User: Profilin, a small actin-binding protein, offers a site where nonpolar and aromatic side chains from strands and a helix lie beside polar, charged edges. How can a helical minibinder cover the greasy part while satisfying its rim?

The target is: MADGTCQDAAIVGYKDTPSIWAAVPGKAFANITPAEVGVLVGKDRASLCVNGLTIGGQKCSVIRDTLLQEGEFSMDLRTKSTGGAPTFNVTVAMTAKTLVLLMGKEGIHGGVINKKCYEMANHLRRSQY

The starting binder is: QREAERFLEELKRSAESLKRHGVSEEAARYFLYLLVEDGDDSKERRVLRRLERFIRRLWRRRQ

Structure prediction before any mutation:
């Protein structure tokens, strides 16, 4: 297993019928559903900020939502935990055709995950994705 | 060892999917390398080198 800063990652096409382009098998993002994608890109941002959301069944709270804002196109989340289990920082970035999702390992600061997710999204944008 | 081989095979499947979707070699490389991450462990370096060769072969085809 890699010993980097990220424990989970995915690239998901969100246009028309959502589909997973790449994901880490056996991790939460690999189980993302079309309904969850619909919530992520949906217009009702206030409900997300109040109620949170799930990705692959993993419950998350919204830390900062600028996913649909031009010039930003990113959203920071934190996983929810019960029973004192650790929580992890998550960033979702939106490109023209995809959502890029990254989850950090325990103790990895959200700013690190945000930067990596932004950079990954920019690699896709350079080829008009 | 067997775990590393399974992991590498799953990364190769992801690379093939990204190419099929038209993702550039650069973008695919960045994404897949996030999952491996460089480290001091020789096993990780070996996985990275094997993944690098596979990616180069996969994208070097005419397109």

Advisor: That depends on each side chain's size, shape and charge. All structures and outcomes here are computed by a model, not measured in a laboratory. Replacements are always in the binder, and each variant is compared with the template, the best design so far.

User: What about phenylalanine 7 to leucine, serine 17 to valine, serine 24 to methionine and alanine 27 to valine?

Advisor: Phe7 has no steady contact, Ser17 hydrogen-bonds to profilin's Trp21 backbone, Ser24 grazes its Ser127, and Ala27 rests on its His123 and Leu124. The variant underperforms in silico. The binder shifts, Val17 cannot keep the hydrogen bond, and Val27 loses target Leu124, though no single replacement can be blamed.

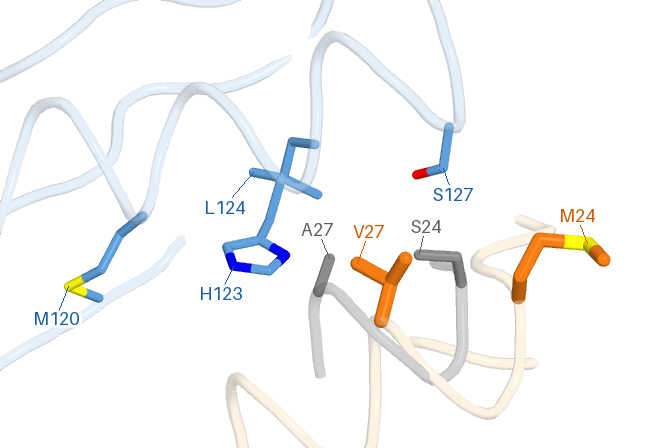
Alanine 27 to valine and serine 24 to methionine near target His123, Leu124 and Ser127, with old side chains gray, new ones orange and target residues blue. These views use one predicted model apiece and draw its polar contacts as dashes; some don't hold up in repeat predictions, and the text doesn't count them.

User: And serine 24 to alanine alone?

Advisor: Ser24 only brushes profilin's Ser127. The replacement is predicted to be tolerated. Alanine brushes it too, suggesting the hydroxyl contributes little.

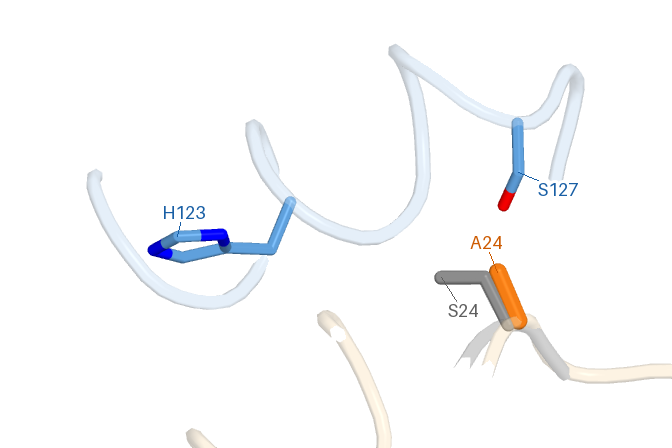
Serine 24 to alanine beside target His123 and Ser127.

User: Glutamate 10 to lysine with leucine 18 to tyrosine?

Advisor: Glu10 lies against profilin's Pro25, and Leu18 against its Trp21 and Ala22. The pair is predicted to be severely damaging. No reliable binding arrangement emerges; tyrosine may be too bulky, but the charge reversal could also matter.

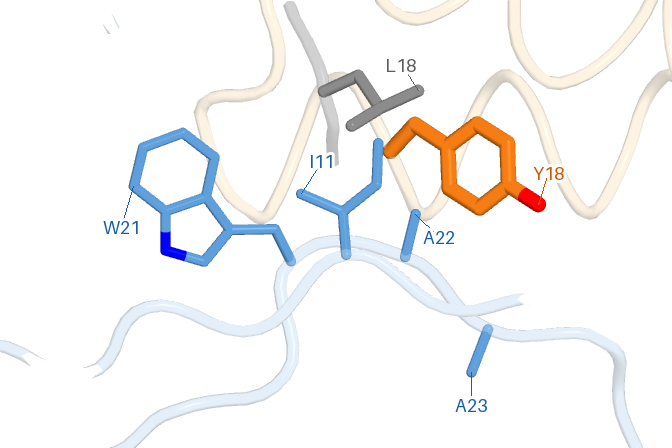
Leucine 18 to tyrosine near target Ile11, Trp21 and Ala22.

User: Glutamate 10 to leucine, leucine 18 to phenylalanine, serine 24 to alanine and leucine 34 to glutamate?

Advisor: Besides the contacts just described, this involves Leu34, which touches profilin's Leu102. The variant is predicted to diminish binding sharply. Its placement is uncertain, perhaps because of a ring at 18 or a charge facing nonpolar surface at 34.

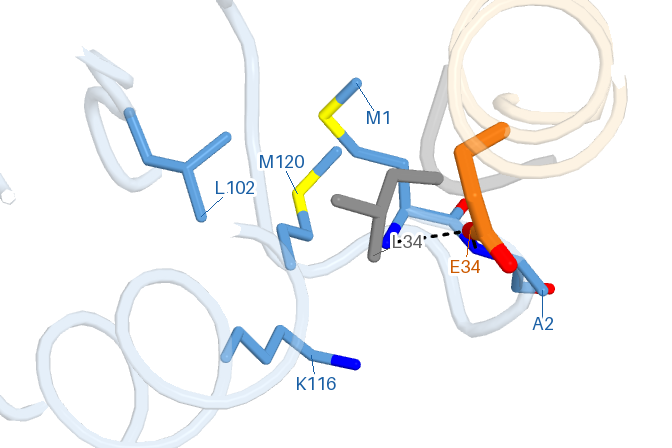
Leucine 34 to glutamate near target Leu102, Lys116 and Met120.

User: Glutamate 10 to leucine, serine 24 to glutamine, leucine 35 to phenylalanine and glutamate 37 to asparagine?

Advisor: Glu10 and Ser24 sit as before, Leu35 meets profilin's Val24, and Glu37 touches its Gly4 and pairs with its Lys116. This set is predicted to be damaging. Phe35 adds target Ala9 and Ala23, but the salt bridge disappears, as do binder Glu26's bonds to target His123 and Arg126. Those combined losses may outweigh the added packing.

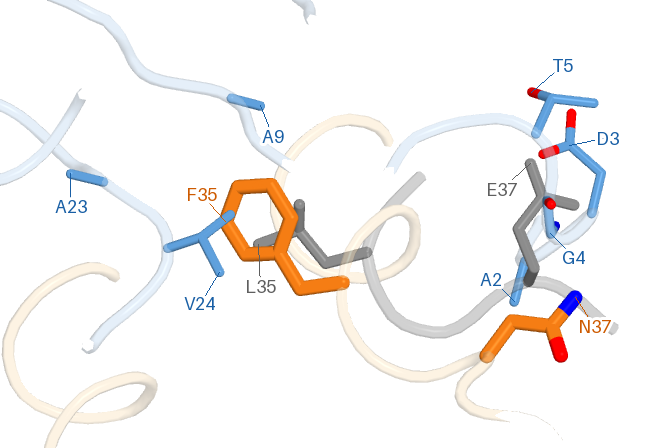
Leucine 35 to phenylalanine and glutamate 37 to asparagine near target Gly4, Ala9, Ala23 and Val24.

User: What does glutamate 37 to threonine do?

Advisor: Glu37 holds that salt bridge to profilin's Lys116. Predicted binding is about unchanged. Thr37 touches target Ala2 and forms a backbone hydrogen bond with Gly4, so the bridge appears replaceable.

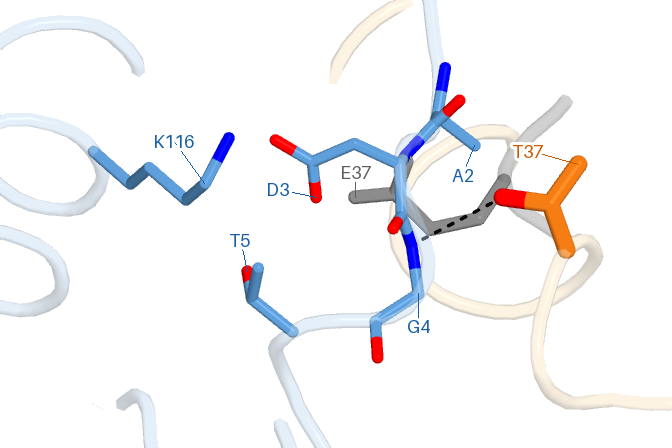
Glutamate 37 to threonine near target Ala2, Gly4 and Lys116.

User: Leucine 34 to aspartate?

Advisor: Leu34 sits against profilin's Leu102. The replacement is predicted to diminish binding. Asp34 pairs with target Lys116 but abandons Leu102 and approaches the negative Asp3. A salt bridge seemingly cannot repay the lost nonpolar contact.

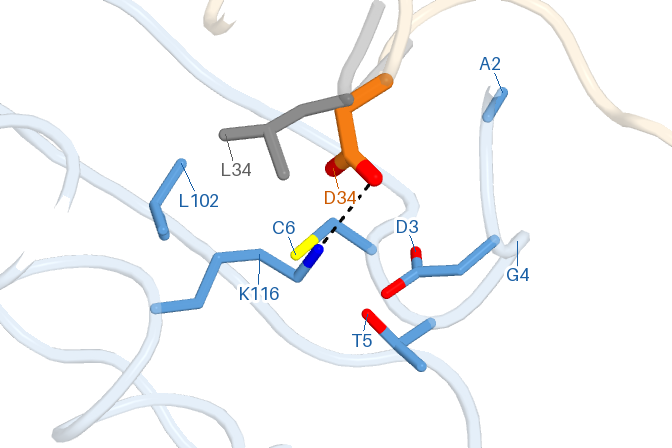
Leucine 34 to aspartate near target Asp3, Leu102 and Lys116.

User: Serine 14 to glutamine?

Advisor: Ser14 hardly reaches profilin's Trp21, Ala22 and Ala23. The variant outperforms in silico and becomes the template. Gln14 lies on target Ala22 and hydrogen-bonds to the Ala23 backbone; its extra length probably brings a polar group within reach of the strand.

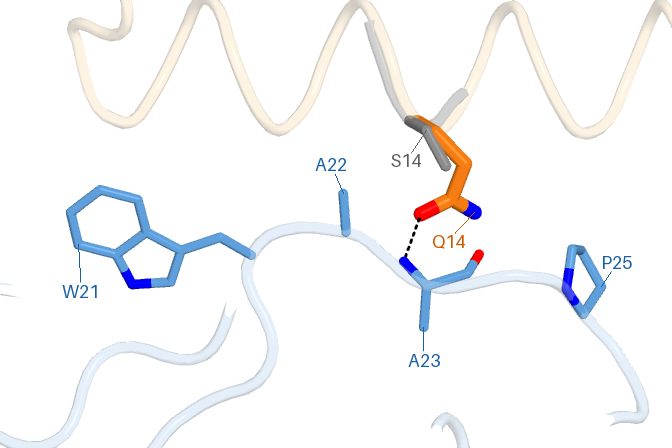
Serine 14 to glutamine beside target Trp21, Ala22 and Ala23.

User: Leucine 18 to alanine, glycine 22 to aspartate, phenylalanine 31 to tyrosine and leucine 34 to valine?

Advisor: Leu18 and Leu34 make their nonpolar contacts, Gly22's backbone bonds to profilin's Tyr129, and Phe31 spans its Ala9, Ala10, Ile11, Ala22 and Met120. The variant underperforms badly in silico, with no dependable docking. Shrinking two leucines while adding a hydroxyl to the nonpolar center could each contribute.

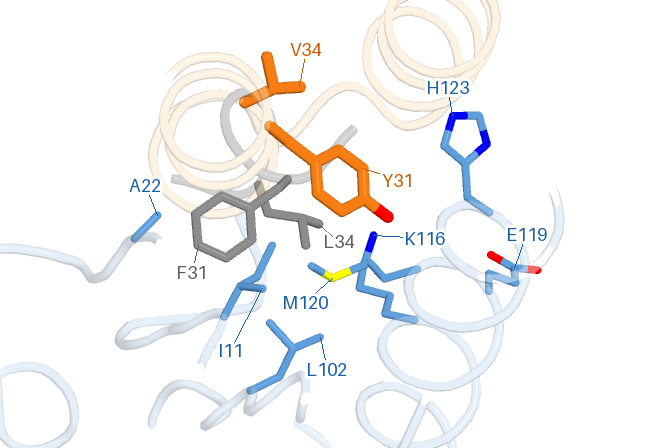
Phenylalanine 31 to tyrosine and leucine 34 to valine near target Ile11, Leu102 and Met120.

User: Serine 17 to tyrosine, valine 23 to tyrosine, alanine 27 to glutamine and tyrosine 33 to leucine?

Advisor: On profilin, Ser17 bonds to Trp21, Val23 touches Trp21 and Leu124, Ala27 touches His123 and Leu124, and Tyr33 touches Met1. The combination is predicted to be highly damaging. The model cannot place it confidently, possibly because three small interface residues grow at once.

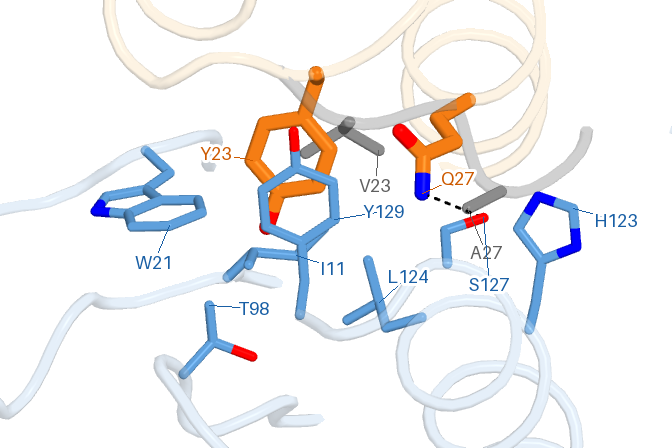
Valine 23 to tyrosine and alanine 27 to glutamine near target Trp21, His123 and Leu124.

User: Aspartate 38 to alanine with lysine 43 to histidine?

Advisor: Asp38 lies against profilin's Asp3, while Lys43 has no lasting contact. The pair is predicted to boost binding, and both enter the template. Ala38 meets target Gln7, and His43 stays clear. Removing an acid from beside another acid plausibly helps, though neither replacement is tested alone.

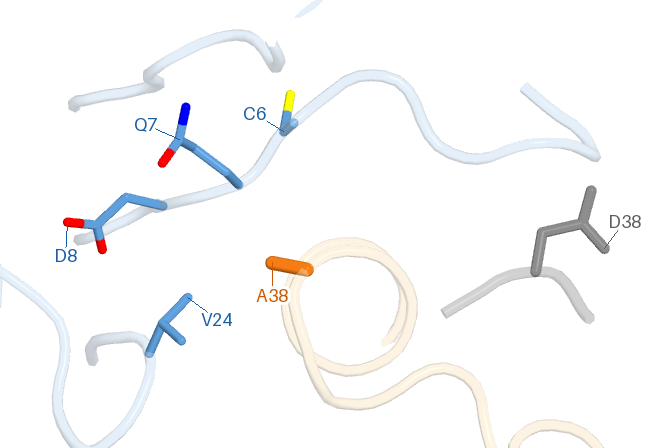
Aspartate 38 to alanine near target Cys6, Gln7 and Asp8, with the old binder laid onto the new pose.

User: Phenylalanine 31 to methionine?

Advisor: Phe31 covers the patch around profilin's Ala9, Ile11 and Met120. The replacement is predicted to diminish binding greatly. Met31 reaches only target Ile11 and Leu124, and binder Tyr30 loses its hydrogen bond to target Glu119. With these neighbors, the ring's breadth seems to steady the interface.

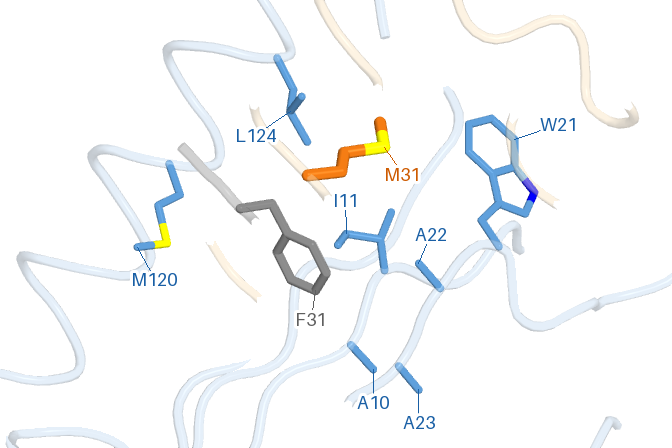
Phenylalanine 31 to methionine near target Ile11, Met120 and Leu124.

User: Glutamate 37 to aspartate?

Advisor: Glu37 touches profilin's Gly4 and pairs with its Lys116. The shorter acid is predicted to be tolerated. It trades the bridge for hydrogen bonds to the target backbone from Asp3 to Cys6, perhaps offset by Asp3's nearby charge. The template keeps glutamate.

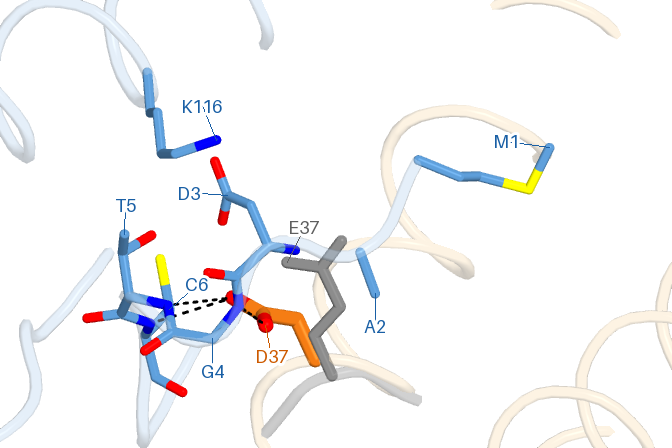
Glutamate 37 to aspartate near target Asp3, Gly4, Thr5, Cys6 and Lys116.

User: Glutamate 10 to lysine, leucine 18 to isoleucine, phenylalanine 31 to leucine and alanine 38 to phenylalanine?

Advisor: The old residues touch, respectively, profilin's Pro25, its Trp21 and Ala22, the Ile11 patch, and Gln7. This variant falls far behind in silico. The binder shifts, with Leu31 reaching only target Ile11 and Leu124, and Phe38 meeting Met1, Cys6, Ala9 and Leu102. The new ring apparently cannot make up for the other changes, and may itself displace the helix.

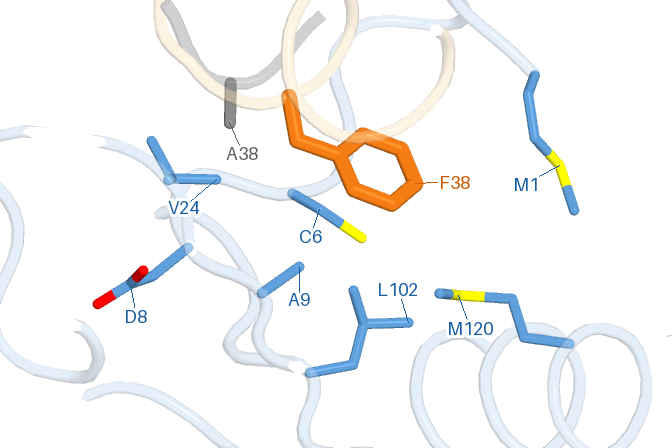
Alanine 38 to phenylalanine near target Met1, Cys6, Ala9 and Leu102.

User: Histidine 21 to arginine, tyrosine 30 to alanine, phenylalanine 31 to methionine and leucine 35 to valine?

Advisor: On profilin, His21 bonds to Trp21 and Tyr129, Tyr30 bonds to Glu119 and covers Met120 and His123, Phe31 fills the central patch, and Leu35 touches Ala23 and Val24. Together they are predicted to be advantageous, and all four join the template. Arg21 bonds to target Ser19, Ala30 keeps Met120, Met31 meets Ile11, Trp21 and Leu124, and Val35 adds Ala22. Since Met31 alone fares so poorly, its value evidently depends on context; smaller neighbors may let the helix settle differently.

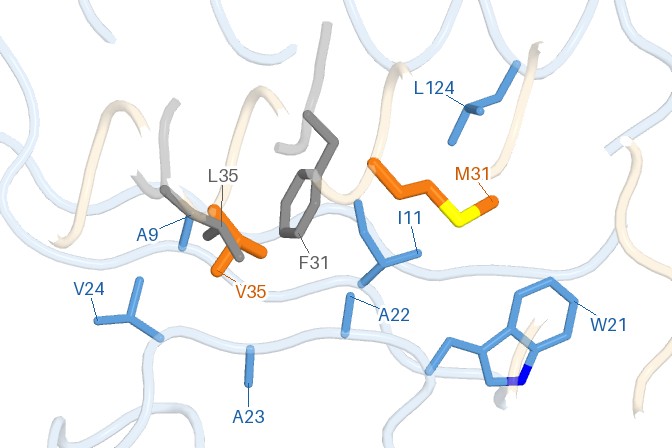
Phenylalanine 31 to methionine and leucine 35 to valine near target Ile11, Trp21, Ala22 and Leu124.

User: Leucine 34 to phenylalanine with serine 42 to alanine?

Advisor: Leu34 now touches profilin's Ala9, Leu102 and Met120; Ser42 has no steady partner. The variant performs about equally in silico. Phe34 adds target Ile11 and Val100, but binder Ala30 loses Met120 and binder Glu37 loses its salt bridge, possibly cancelling the gain.

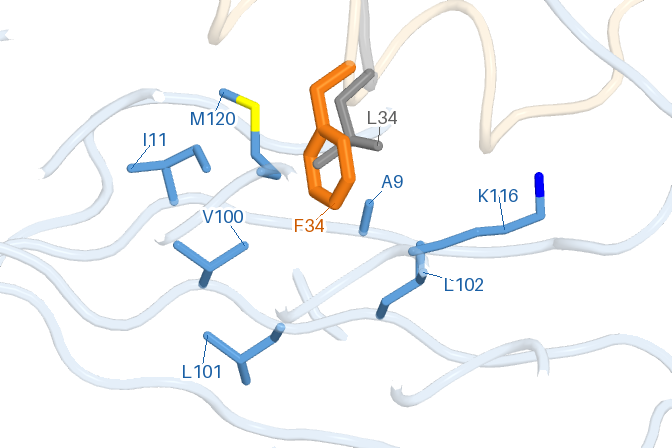
Leucine 34 to phenylalanine near target Ile11, Val100, Leu102 and Met120.

User: Valine 23 to tyrosine with glutamate 44 to methionine?

Advisor: Val23 lies against profilin's Trp21 and Tyr129, and Glu44 makes no regular contact. The pair is predicted to be very damaging. Tyr23 keeps both partners, but binder Arg21 leaves target Trp21 and binder Ser24 loses its bond to target Tyr129. Crowding is plausible, although Met44 could act indirectly.

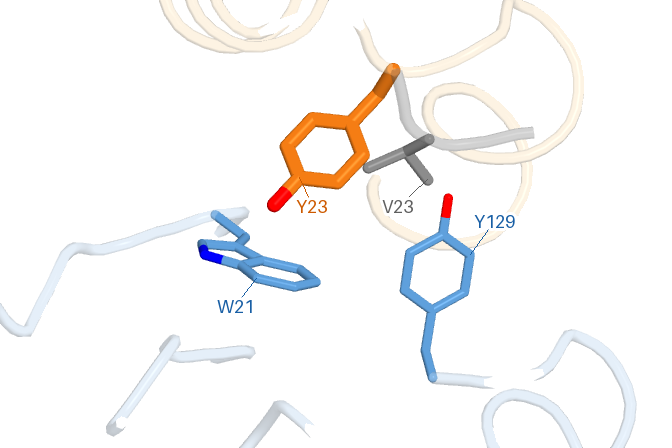
Valine 23 to tyrosine beside target Trp21 and Tyr129.

User: Leucine 34 to phenylalanine with arginine 46 to glutamate?

Advisor: Leu34 occupies the patch by profilin's Leu102, while Arg46 has no stable partner. These are predicted to be tolerated. Phe34 makes the same trade, and Glu46 gains no contact, suggesting its charge matters little.

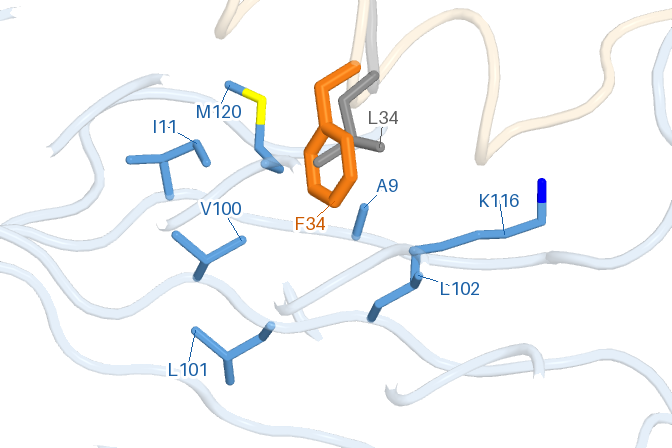
Leucine 34 to phenylalanine near target Ala9, Ile11 and Leu102.

User: Leucine 34 to phenylalanine with valine 36 to isoleucine?

Advisor: Leu34 sits as before, and Val36 has no consistent target contact. Predicted binding stays level. Ile36 finds no partner, and Phe34 again spreads wider as binder Ala30 loses target Met120, so the site seems to accept a ring without rewarding it.

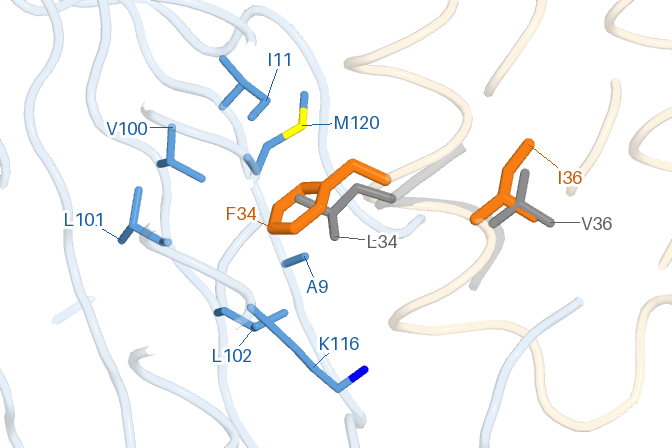
Leucine 34 to phenylalanine, from the variant with valine 36 to isoleucine, near target Val100, Leu102 and Met120.

User: Which design comes out best overall?

Advisor: The template carrying Gln14, Arg21, Ala30, Met31, Val35, Ala38 and His43 far outperforms the start in silico, with a confidently modelled interface.

Its sequence is: QREAERFLEELKRQAESLKRRGVSEEAARAMLYLVVEAGDDSHERRVLRRLERFIRRLWRRRQ

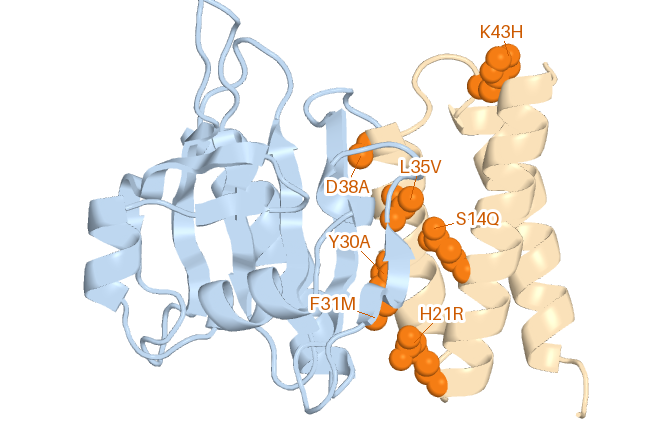
The final complex, with profilin pale blue, the binder pale orange and side chains that differ from the start as orange spheres.

User: So what does profilin want from a binder?

Advisor: The predictions favor a nonpolar center: leucine or phenylalanine at binder position 34 against target Leu102 and Met120, and a hydrophobic residue at 31 over target Ile11. Methionine serves there only alongside Arg21, Ala30 and Val35; in the earlier setting, phenylalanine does much better. Around target Trp21, they favor keeping binder Leu18 and Val23, although the evidence comes from combined replacements.

At the rim, they favor glutamine at 14 to reach the target backbone and, less certainly, alanine at 38 beside profilin's acidic N-terminal stretch. Position 37 accepts several polar side chains. They argue against an acid at 34 and, more tentatively, against aromatic bulk at 18 or 23, or enlarging Ala27.